Fitting a small helical binder to a cofilin homolog

How does a small protein hold on to a greasy patch ringed with charges? The target, a cofilin/actin-depolymerizing factor homolog from Lytechinus, presents a helical surface where methionine, leucine and valine lie among lysines and aspartates. Covering nonpolar groups releases water, but covering a charge without giving it a partner is costly. Every structure here is a model, and every change in binding is a prediction drawn from such models.

The target sequence: MPKSGITVPAEIEKIMKDLVKKQYIYAIFELCEEGNSMAWKRLVERQKRDAFPDIKSHDRAPRERFEREYDQFLSYIKPDNALVGLFDFSALEVPGKDLKIAEIHWCKDEMPVKKKMLFASSVDDVKKCCSGSAKIINIKEIEELNIDAIIDLVKS

The starting binder: SKERAERLLKAMKEAMELLKGDPEFYEAIEILYKRVEMDYKKGIPPEFGPEELDVVEEVIRKTKNPEAKEVLKKILKLMKEQ

The two are predicted to dock like this:
Amino acid sequence: MPKSGITVPAEIEKIMKDLVKKQYIYAIFELCEEGNSMAWKRLVERQKRDAFPDIKSHDRAPRERFEREYDQFLSYIKPDNALVGLFDFSALEVPGKDLKIAEIHWCKDEMPVKKKMLFASSVDDVKKCCSGSAKIINIKEIEELNIDAIIDLVKS
Amino acid sequence: SKERAERLLKAMKEAMELLKGDPEFYEAIEILYKRVEMDYKKGIPPEFGPEELDVVEEVIRKTKNPEAKEVLKKILKLMKEQ
């Protein structure tokens, strides 16, 4: 369960479960200021059936089609936002490999130190809600999101 | 672990006092302090992720106050203990 202070919305926990069940290819939650506090907002959910309508939910997608979905996912990452992206790399057709869900923690290194501490404290609750299902990847620069680099990180 | 949390809270309060001239650093440590303080009152042991460690390391590198730097190094050490 999340620690006190900042709680993980029930939606994040539910989406991670649905992602494990292969209902989504990716989802993104953005950390936003609301008044004097911080809140997680759902930015996008991408259903697997919409991404790969001709592929059974537990089957894998060819690299070219998978990569188009990853490029879409990357389009949500901006220099001035901080977010958690969940992307199911187990949906990629890769011979002889078991790939995990990527739990991408995006917060640019040049963000103010106070904002970085707010993000760091808030994602701790997300990690605990989703532990065991995903590979946690801390990303501070957009170049670290090269698809082959992430594939290497989410290998078993 | 209760003792570790008490030592963390003491050290963070000392660091905040030394960082009063650096509002952004002060506020970053205050965020961490308030979280540990809340958990301590509920009997929850303090746990820290690598992102929190990275932010404390950055404050250590960037602060120009050598006393604050030394107290923050003690905080970082305590954060890494189990």

The binder meets this site mainly with its second and third helices. Each design makes its swaps on the best design so far, and they carry forward only if predicted binding improves. Swapped positions always belong to the binder.

What's the verdict on I31F with R35F? Unfavourable, with weaker predicted binding. I31 rests against the target's M117 and L118, whereas F31 lies against K114. R35 hydrogen-bonds to the target's S121 and forms a salt bridge with D124, while F35 only leans on I6 and S121. Either the lost nonpolar fit or the lost polar bonds could be responsible.

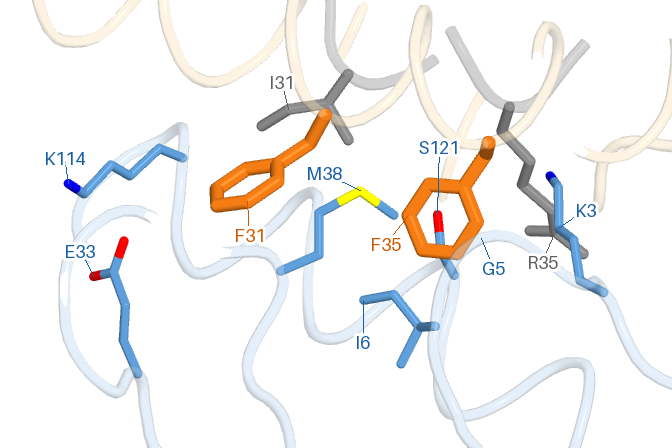
R35F and I31F near the target's I6, K114 and S121, with old side chains gray, new ones orange and target residues blue. These views use one predicted model apiece and draw its polar contacts as dashes; a bond that most other predictions lack is treated as absent in the text.

Which direction does binding move with E24Y and R35Q? Sharply downward, by prediction. E24 had hydrogen-bonded to the target's backbone at V113 and K114, and glutamine lacks the charge R35 offered to D124. The model finds no dependable placement for this binder, so there are no new contacts to explain the drop.

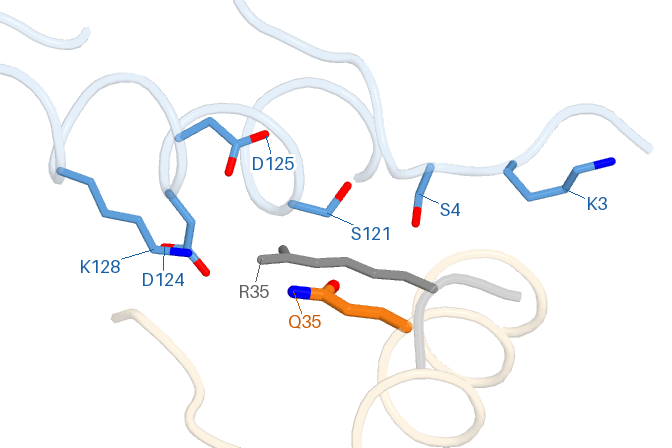
R35Q beside the target's S121, D124 and D125.

After A28R and I44K, does the binder hold the target more or less avidly? Far less avidly, the model suggests, and its position becomes uncertain. A28 sits against the target's V113, and I44, in a loop, against K3. Arginine may be too large for the first spot, and both swaps add positive charge near target lysines, but neither explanation can be checked.

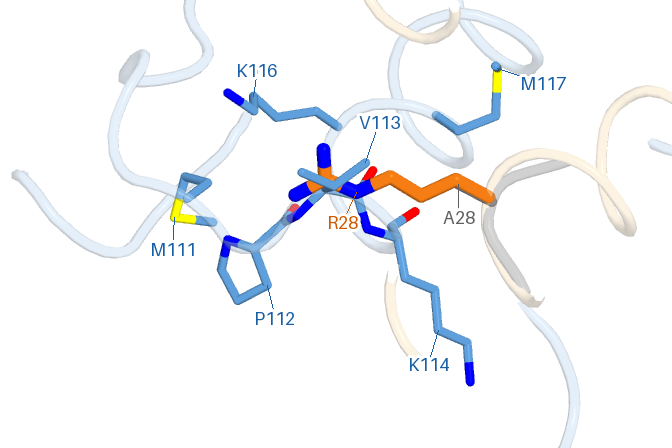
A28R laid onto the earlier design's pose, near the target's V113, K114 and M117.

How do E51Q and V55M fare? Unfavourably: predicted binding weakens. Q51 hydrogen-bonds to the target's N138 but gives up the glutamate's salt bridge with K127 and hydrogen bond to H105. M55 keeps the valine's contacts with the target's K116 and M117 and reaches V113, while the binder's D54 loses its salt bridge to the target's K140. The longer side chain may disturb the third helix.

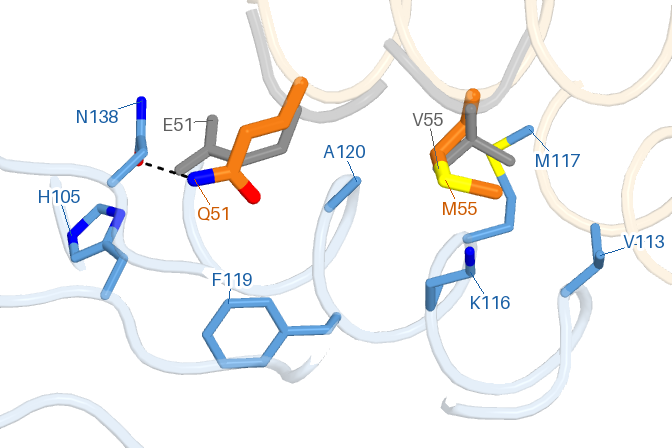
E51Q and V55M among the target's H105, K116, M117 and N138.

Which way do E24Q and R35L move binding? Downward in the model, and the binder settles somewhere else. L35 now meets the target's K17, V20 and K21, and Q24 meets its D54. The original hydrogen bonds from both positions are gone, suggesting that at least one of them helps locate the binder.

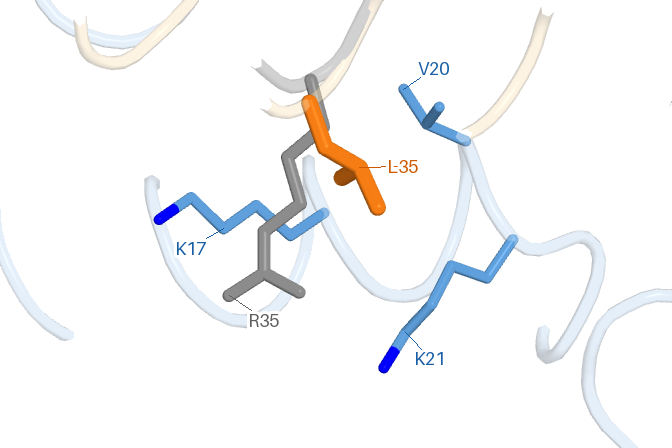
R35L, with the old binder laid onto the new pose, near the target's K17, V20 and K21.

Do E24Q and V56F make the binder more or less avid? Apparently neither; predicted binding looks unchanged. Q24 still hydrogen-bonds to the target's V113 backbone, and F56 rests on M117, which valine only grazed. Since E24Q is tolerated here, R35L becomes the likelier cause of the previous design's shift.

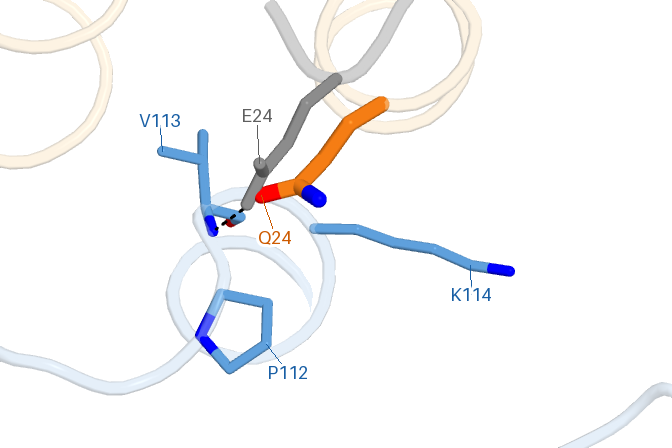
E24Q beside the target's P112, V113 and K114.

What's the verdict on E27D with E47M? Neutral, with no predicted change. The shorter D27 preserves the salt bridge to the target's K114. E47, in a loop, only brushes the target's K3 and D124, and methionine finds no lasting contact there.

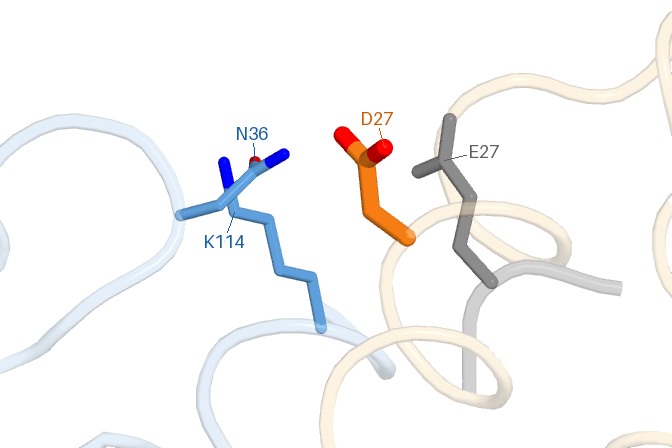
E27D near the target's K114.

Where does binding go with F25D and E47D? Nowhere; the prediction stays flat. D25 largely gives up the phenylalanine's contact with the target's V113, and D47 remains at the fringe, near D124 and K128. The binder's A28 gains contact with the target's M117, which may compensate, or the ring may simply contribute little.

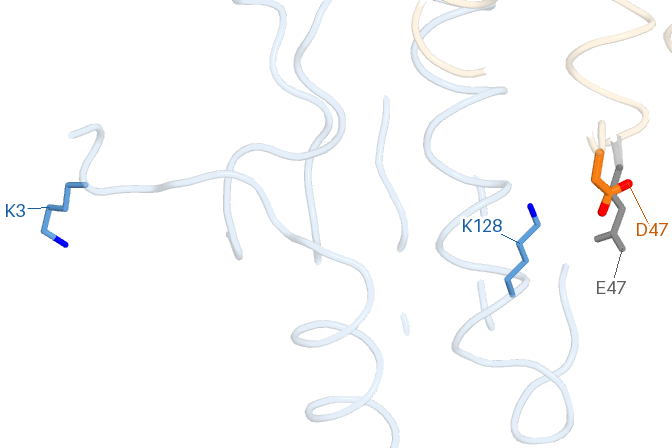
E47D near the target's K3 and K128.

After D39E and E47I, is the grip tighter or looser? Neither, as modelled. E39 loses the aspartate's contact with the target's K3, and I47 hardly reaches D124. Acidic or greasy, position 47 seems too peripheral to matter much.

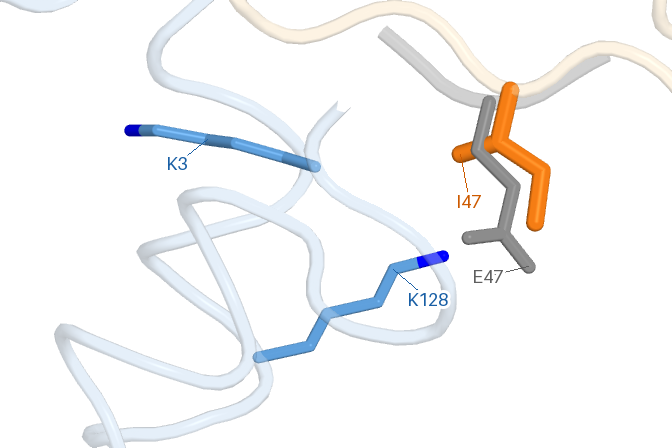
E47I with the target's K3 and K128.

What's the verdict on E27G with E52M? Favourable: predicted binding improves, and this becomes the best design so far. E52 held a negative charge against the target's M117, A120 and S121, close to the likewise negative D124. M52 covers the same surface and touches D124 without repulsion, while the binder's R35 gains a salt bridge to the target's D125. G27 surrenders the bridge to the target's K114, so methionine is the more plausible source of the gain, though the swaps are not tested apart.

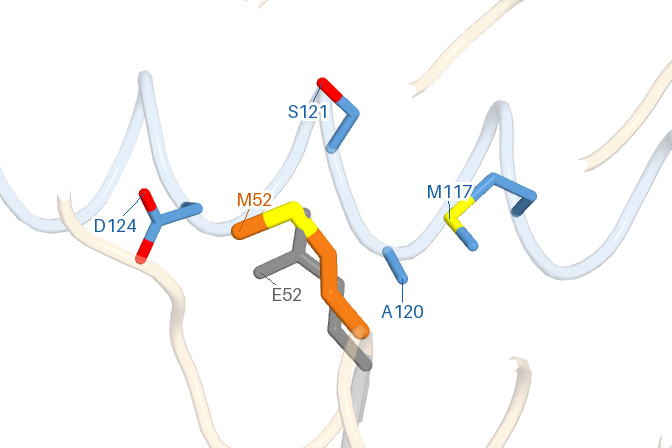
E52M against the target's M117, A120, S121 and D124.

Which direction does binding take with F48Y and E58D? It is predicted to stay level. F48 only skims the target's D124, and Y48 makes no lasting contact. D58 keeps the salt bridge to the target's K116 but leaves V113, which the binder's V59 now touches. A shorter acid seems adequate.

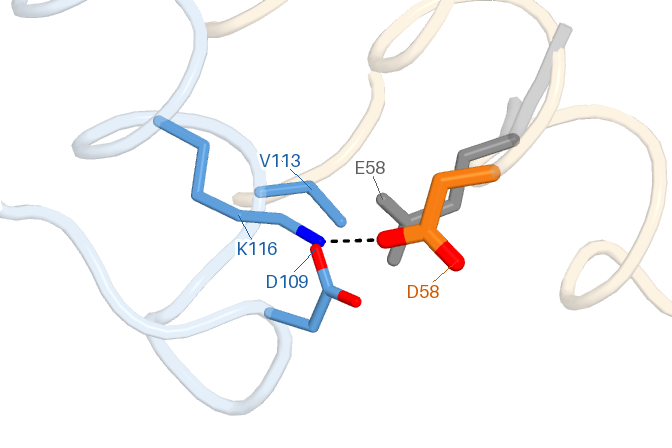
E58D near the target's D109, V113 and K116.

After V55F and E58D, does the binder bind more or less avidly? Much less avidly, it seems from the model, which cannot place it reliably. V55 had nestled against the target's K116 and M117. E58D has just been tolerated, so suspicion falls on the phenylalanine, whose ring may not fit where valine does.

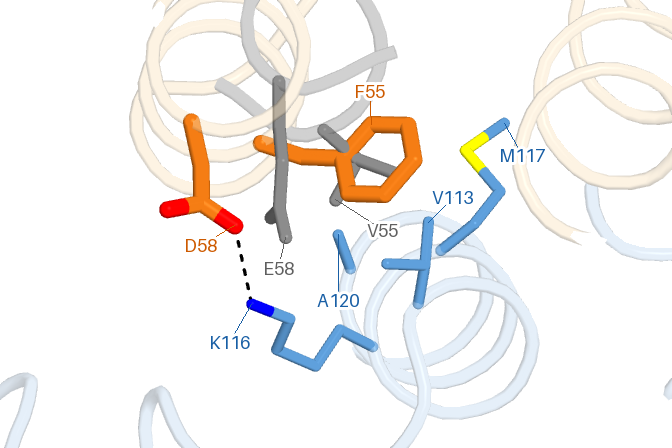
V55F and E58D near the target's V113, K116 and M117.

How should R35F with E58Q be judged? Unfavourable, with weaker binding expected. F35 touches the target's S121 but cannot reproduce arginine's hydrogen bonds there or its salt bridges to D124 and D125. Q58 trades the salt bridge with the target's K116 for a hydrogen bond. Both swaps remove charge pairing, and either could account for the loss.

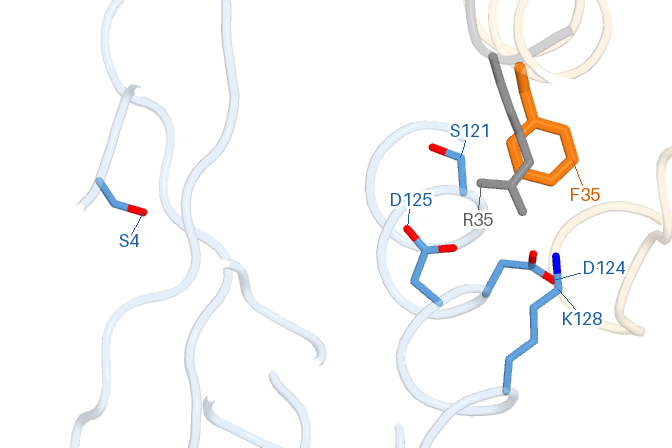
R35F beside the target's S121, D124 and D125.

Which way does binding move with E51L and N65S? Upward, by prediction, and both swaps join the best design so far. E51 formed a salt bridge with the target's K127 and a hydrogen bond with N138; L51 instead lies against F119, A120 and N138. Position 65 makes no lasting contact before or after, so added nonpolar contact at 51 is the likely benefit. That would also fit the lack of gain with polar Q51. The improvement comes even though the binder's R35 loses its bridge to the target's D124.

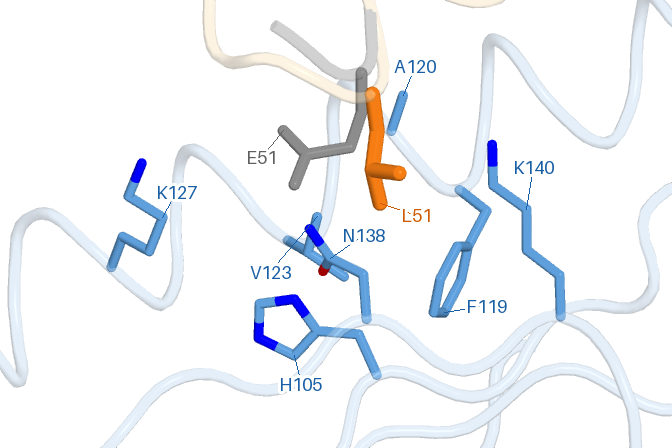
E51L among the target's F119, A120, K127 and N138.

Do I31W and P50H leave the binder more or less avid? Less avid, according to the model. W31 keeps contact with the target's M117 and L118, leaves K114 and hydrogen-bonds to S121, while the binder's R35 loses one of its bonds to that serine. H50 drops proline's faint contacts with the target's K127 and N138. As with F31, a large ring may fit less well than isoleucine.

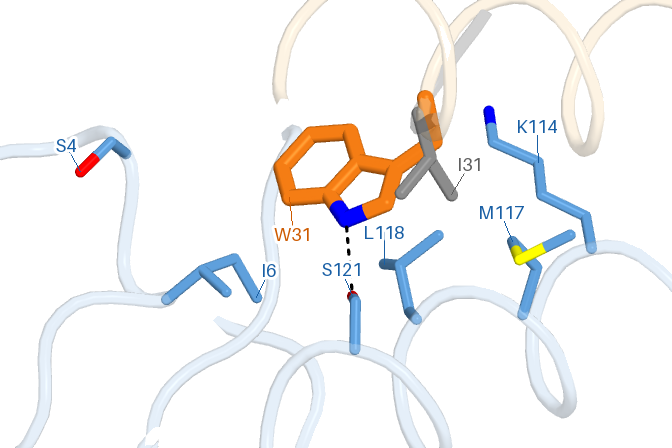
I31W near the target's K114, M117, L118 and S121.

What's the verdict on V55L with E58Q? Strongly unfavourable, with much weaker predicted binding. L55 touches the same target residues as valine, K116 and M117. Q58 hydrogen-bonds to the target's D109 and K116 but loses the salt bridge and the V113 contact, and the binder's L32 comes away from the target's M117. These changes hardly explain so large a drop, though every enlargement of V55 has accompanied a loss.

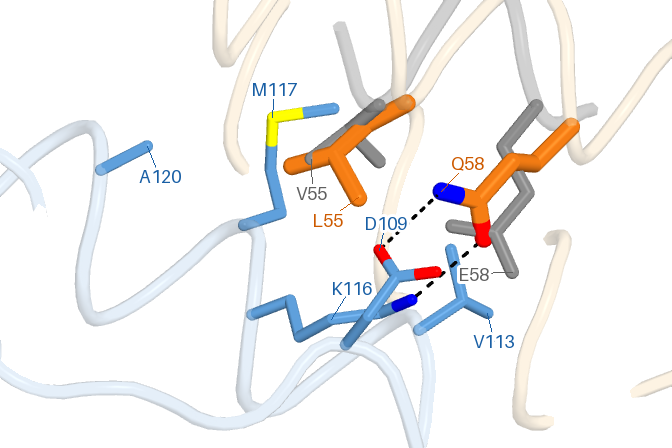
V55L and E58Q near the target's D109, K116 and M117.

Where do E24G and L32M take binding? Nowhere; it stays flat in the model. G24 forfeits the hydrogen bonds to the target's V113 and K114 backbone, and M32 takes over leucine's contact with M117. Those bonds appear dispensable, unless the methionine offsets their loss.

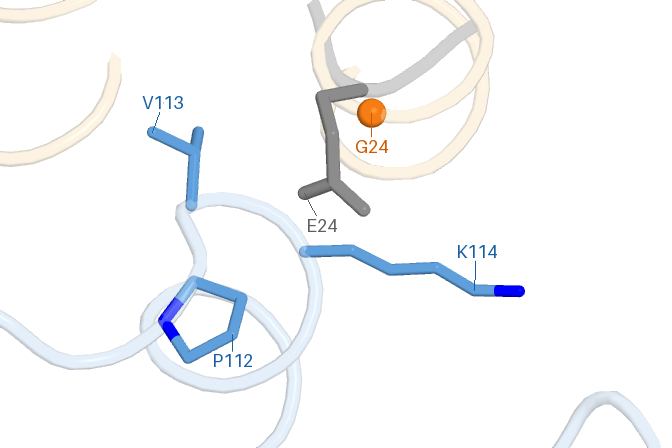
E24G beside the target's P112, V113 and K114.

After F25V and E58V, does the binder hold on more or less avidly? Less avidly, the prediction says. V25 scarcely reaches the target's V113, while V58 keeps its contact with V113 but cannot pair with K116. Losing the ring was tolerated in F25D, so the missing charge at 58 is the likelier cause, in line with both E58Q designs.

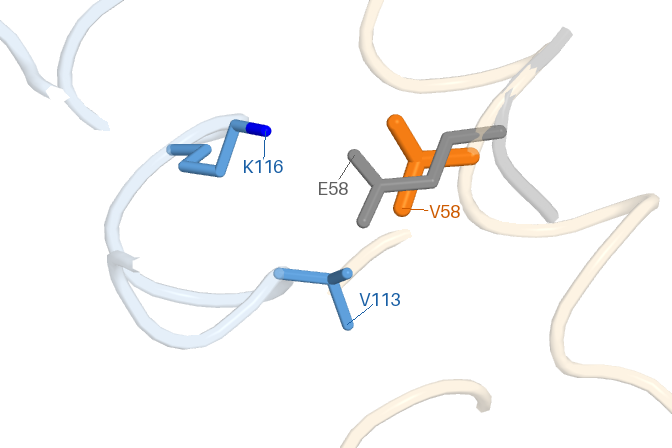
E58V near the target's V113 and K116.

What's the verdict on M38K with F48W? Neutral; computed binding is unchanged. Neither methionine nor lysine at 38 holds a lasting contact, and W48 only brushes the target's D124, as phenylalanine did. Both seem to lie outside the working interface.

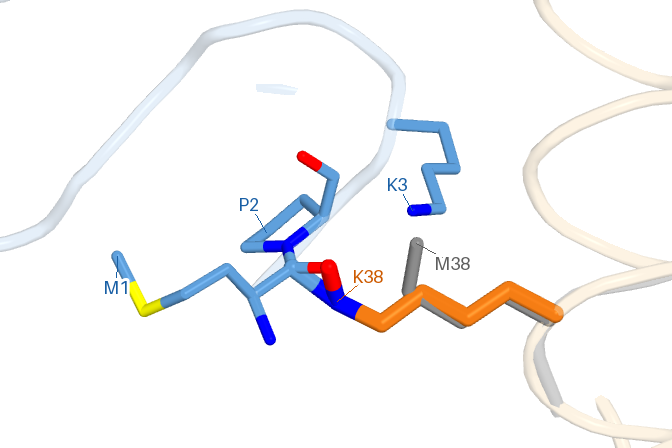
M38K near the target's M1, P2 and K3.

Which design is best overall? The one carrying E27G, E51L, E52M and N65S, which is predicted to bind better than the start and has a confidently modelled interface.

Its sequence: SKERAERLLKAMKEAMELLKGDPEFYGAIEILYKRVEMDYKKGIPPEFGPLMLDVVEEVIRKTKSPEAKEVLKKILKLMKEQ

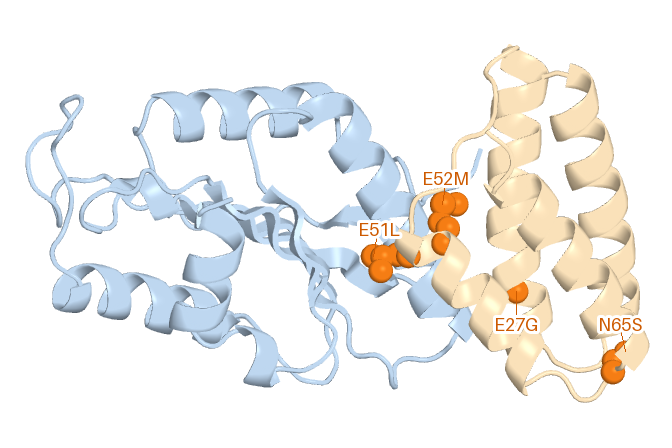
The final complex, with the target pale blue, the binder pale orange and side chains that differ from the start as orange spheres.

So what does this target want from a binder? The predictions favor a nonpolar centre of well-matched size. On the binder's third helix, L51 and M52 cover the target's surface from M117 to S121, and compact V55 fits against K116 and M117. On the second, small A28 meets the target's V113, and I31 and L32 lie against M117. Around that centre they favor particular charges: arginine at binder position 35, facing the target's S121 and neighbouring aspartates, and an acid at 58, facing K116. The salt bridges from 27 and 51 appear expendable, and positions 38, 47 and 48 seem to offer little.

The predictions argue against an acid at 52 beside the target's D124, rings at 31, arginine at 28, anything larger than valine at 55, and neutral replacements at 35 or 58. Because the swaps come in pairs, each preference is an inference, firmest where several designs agree.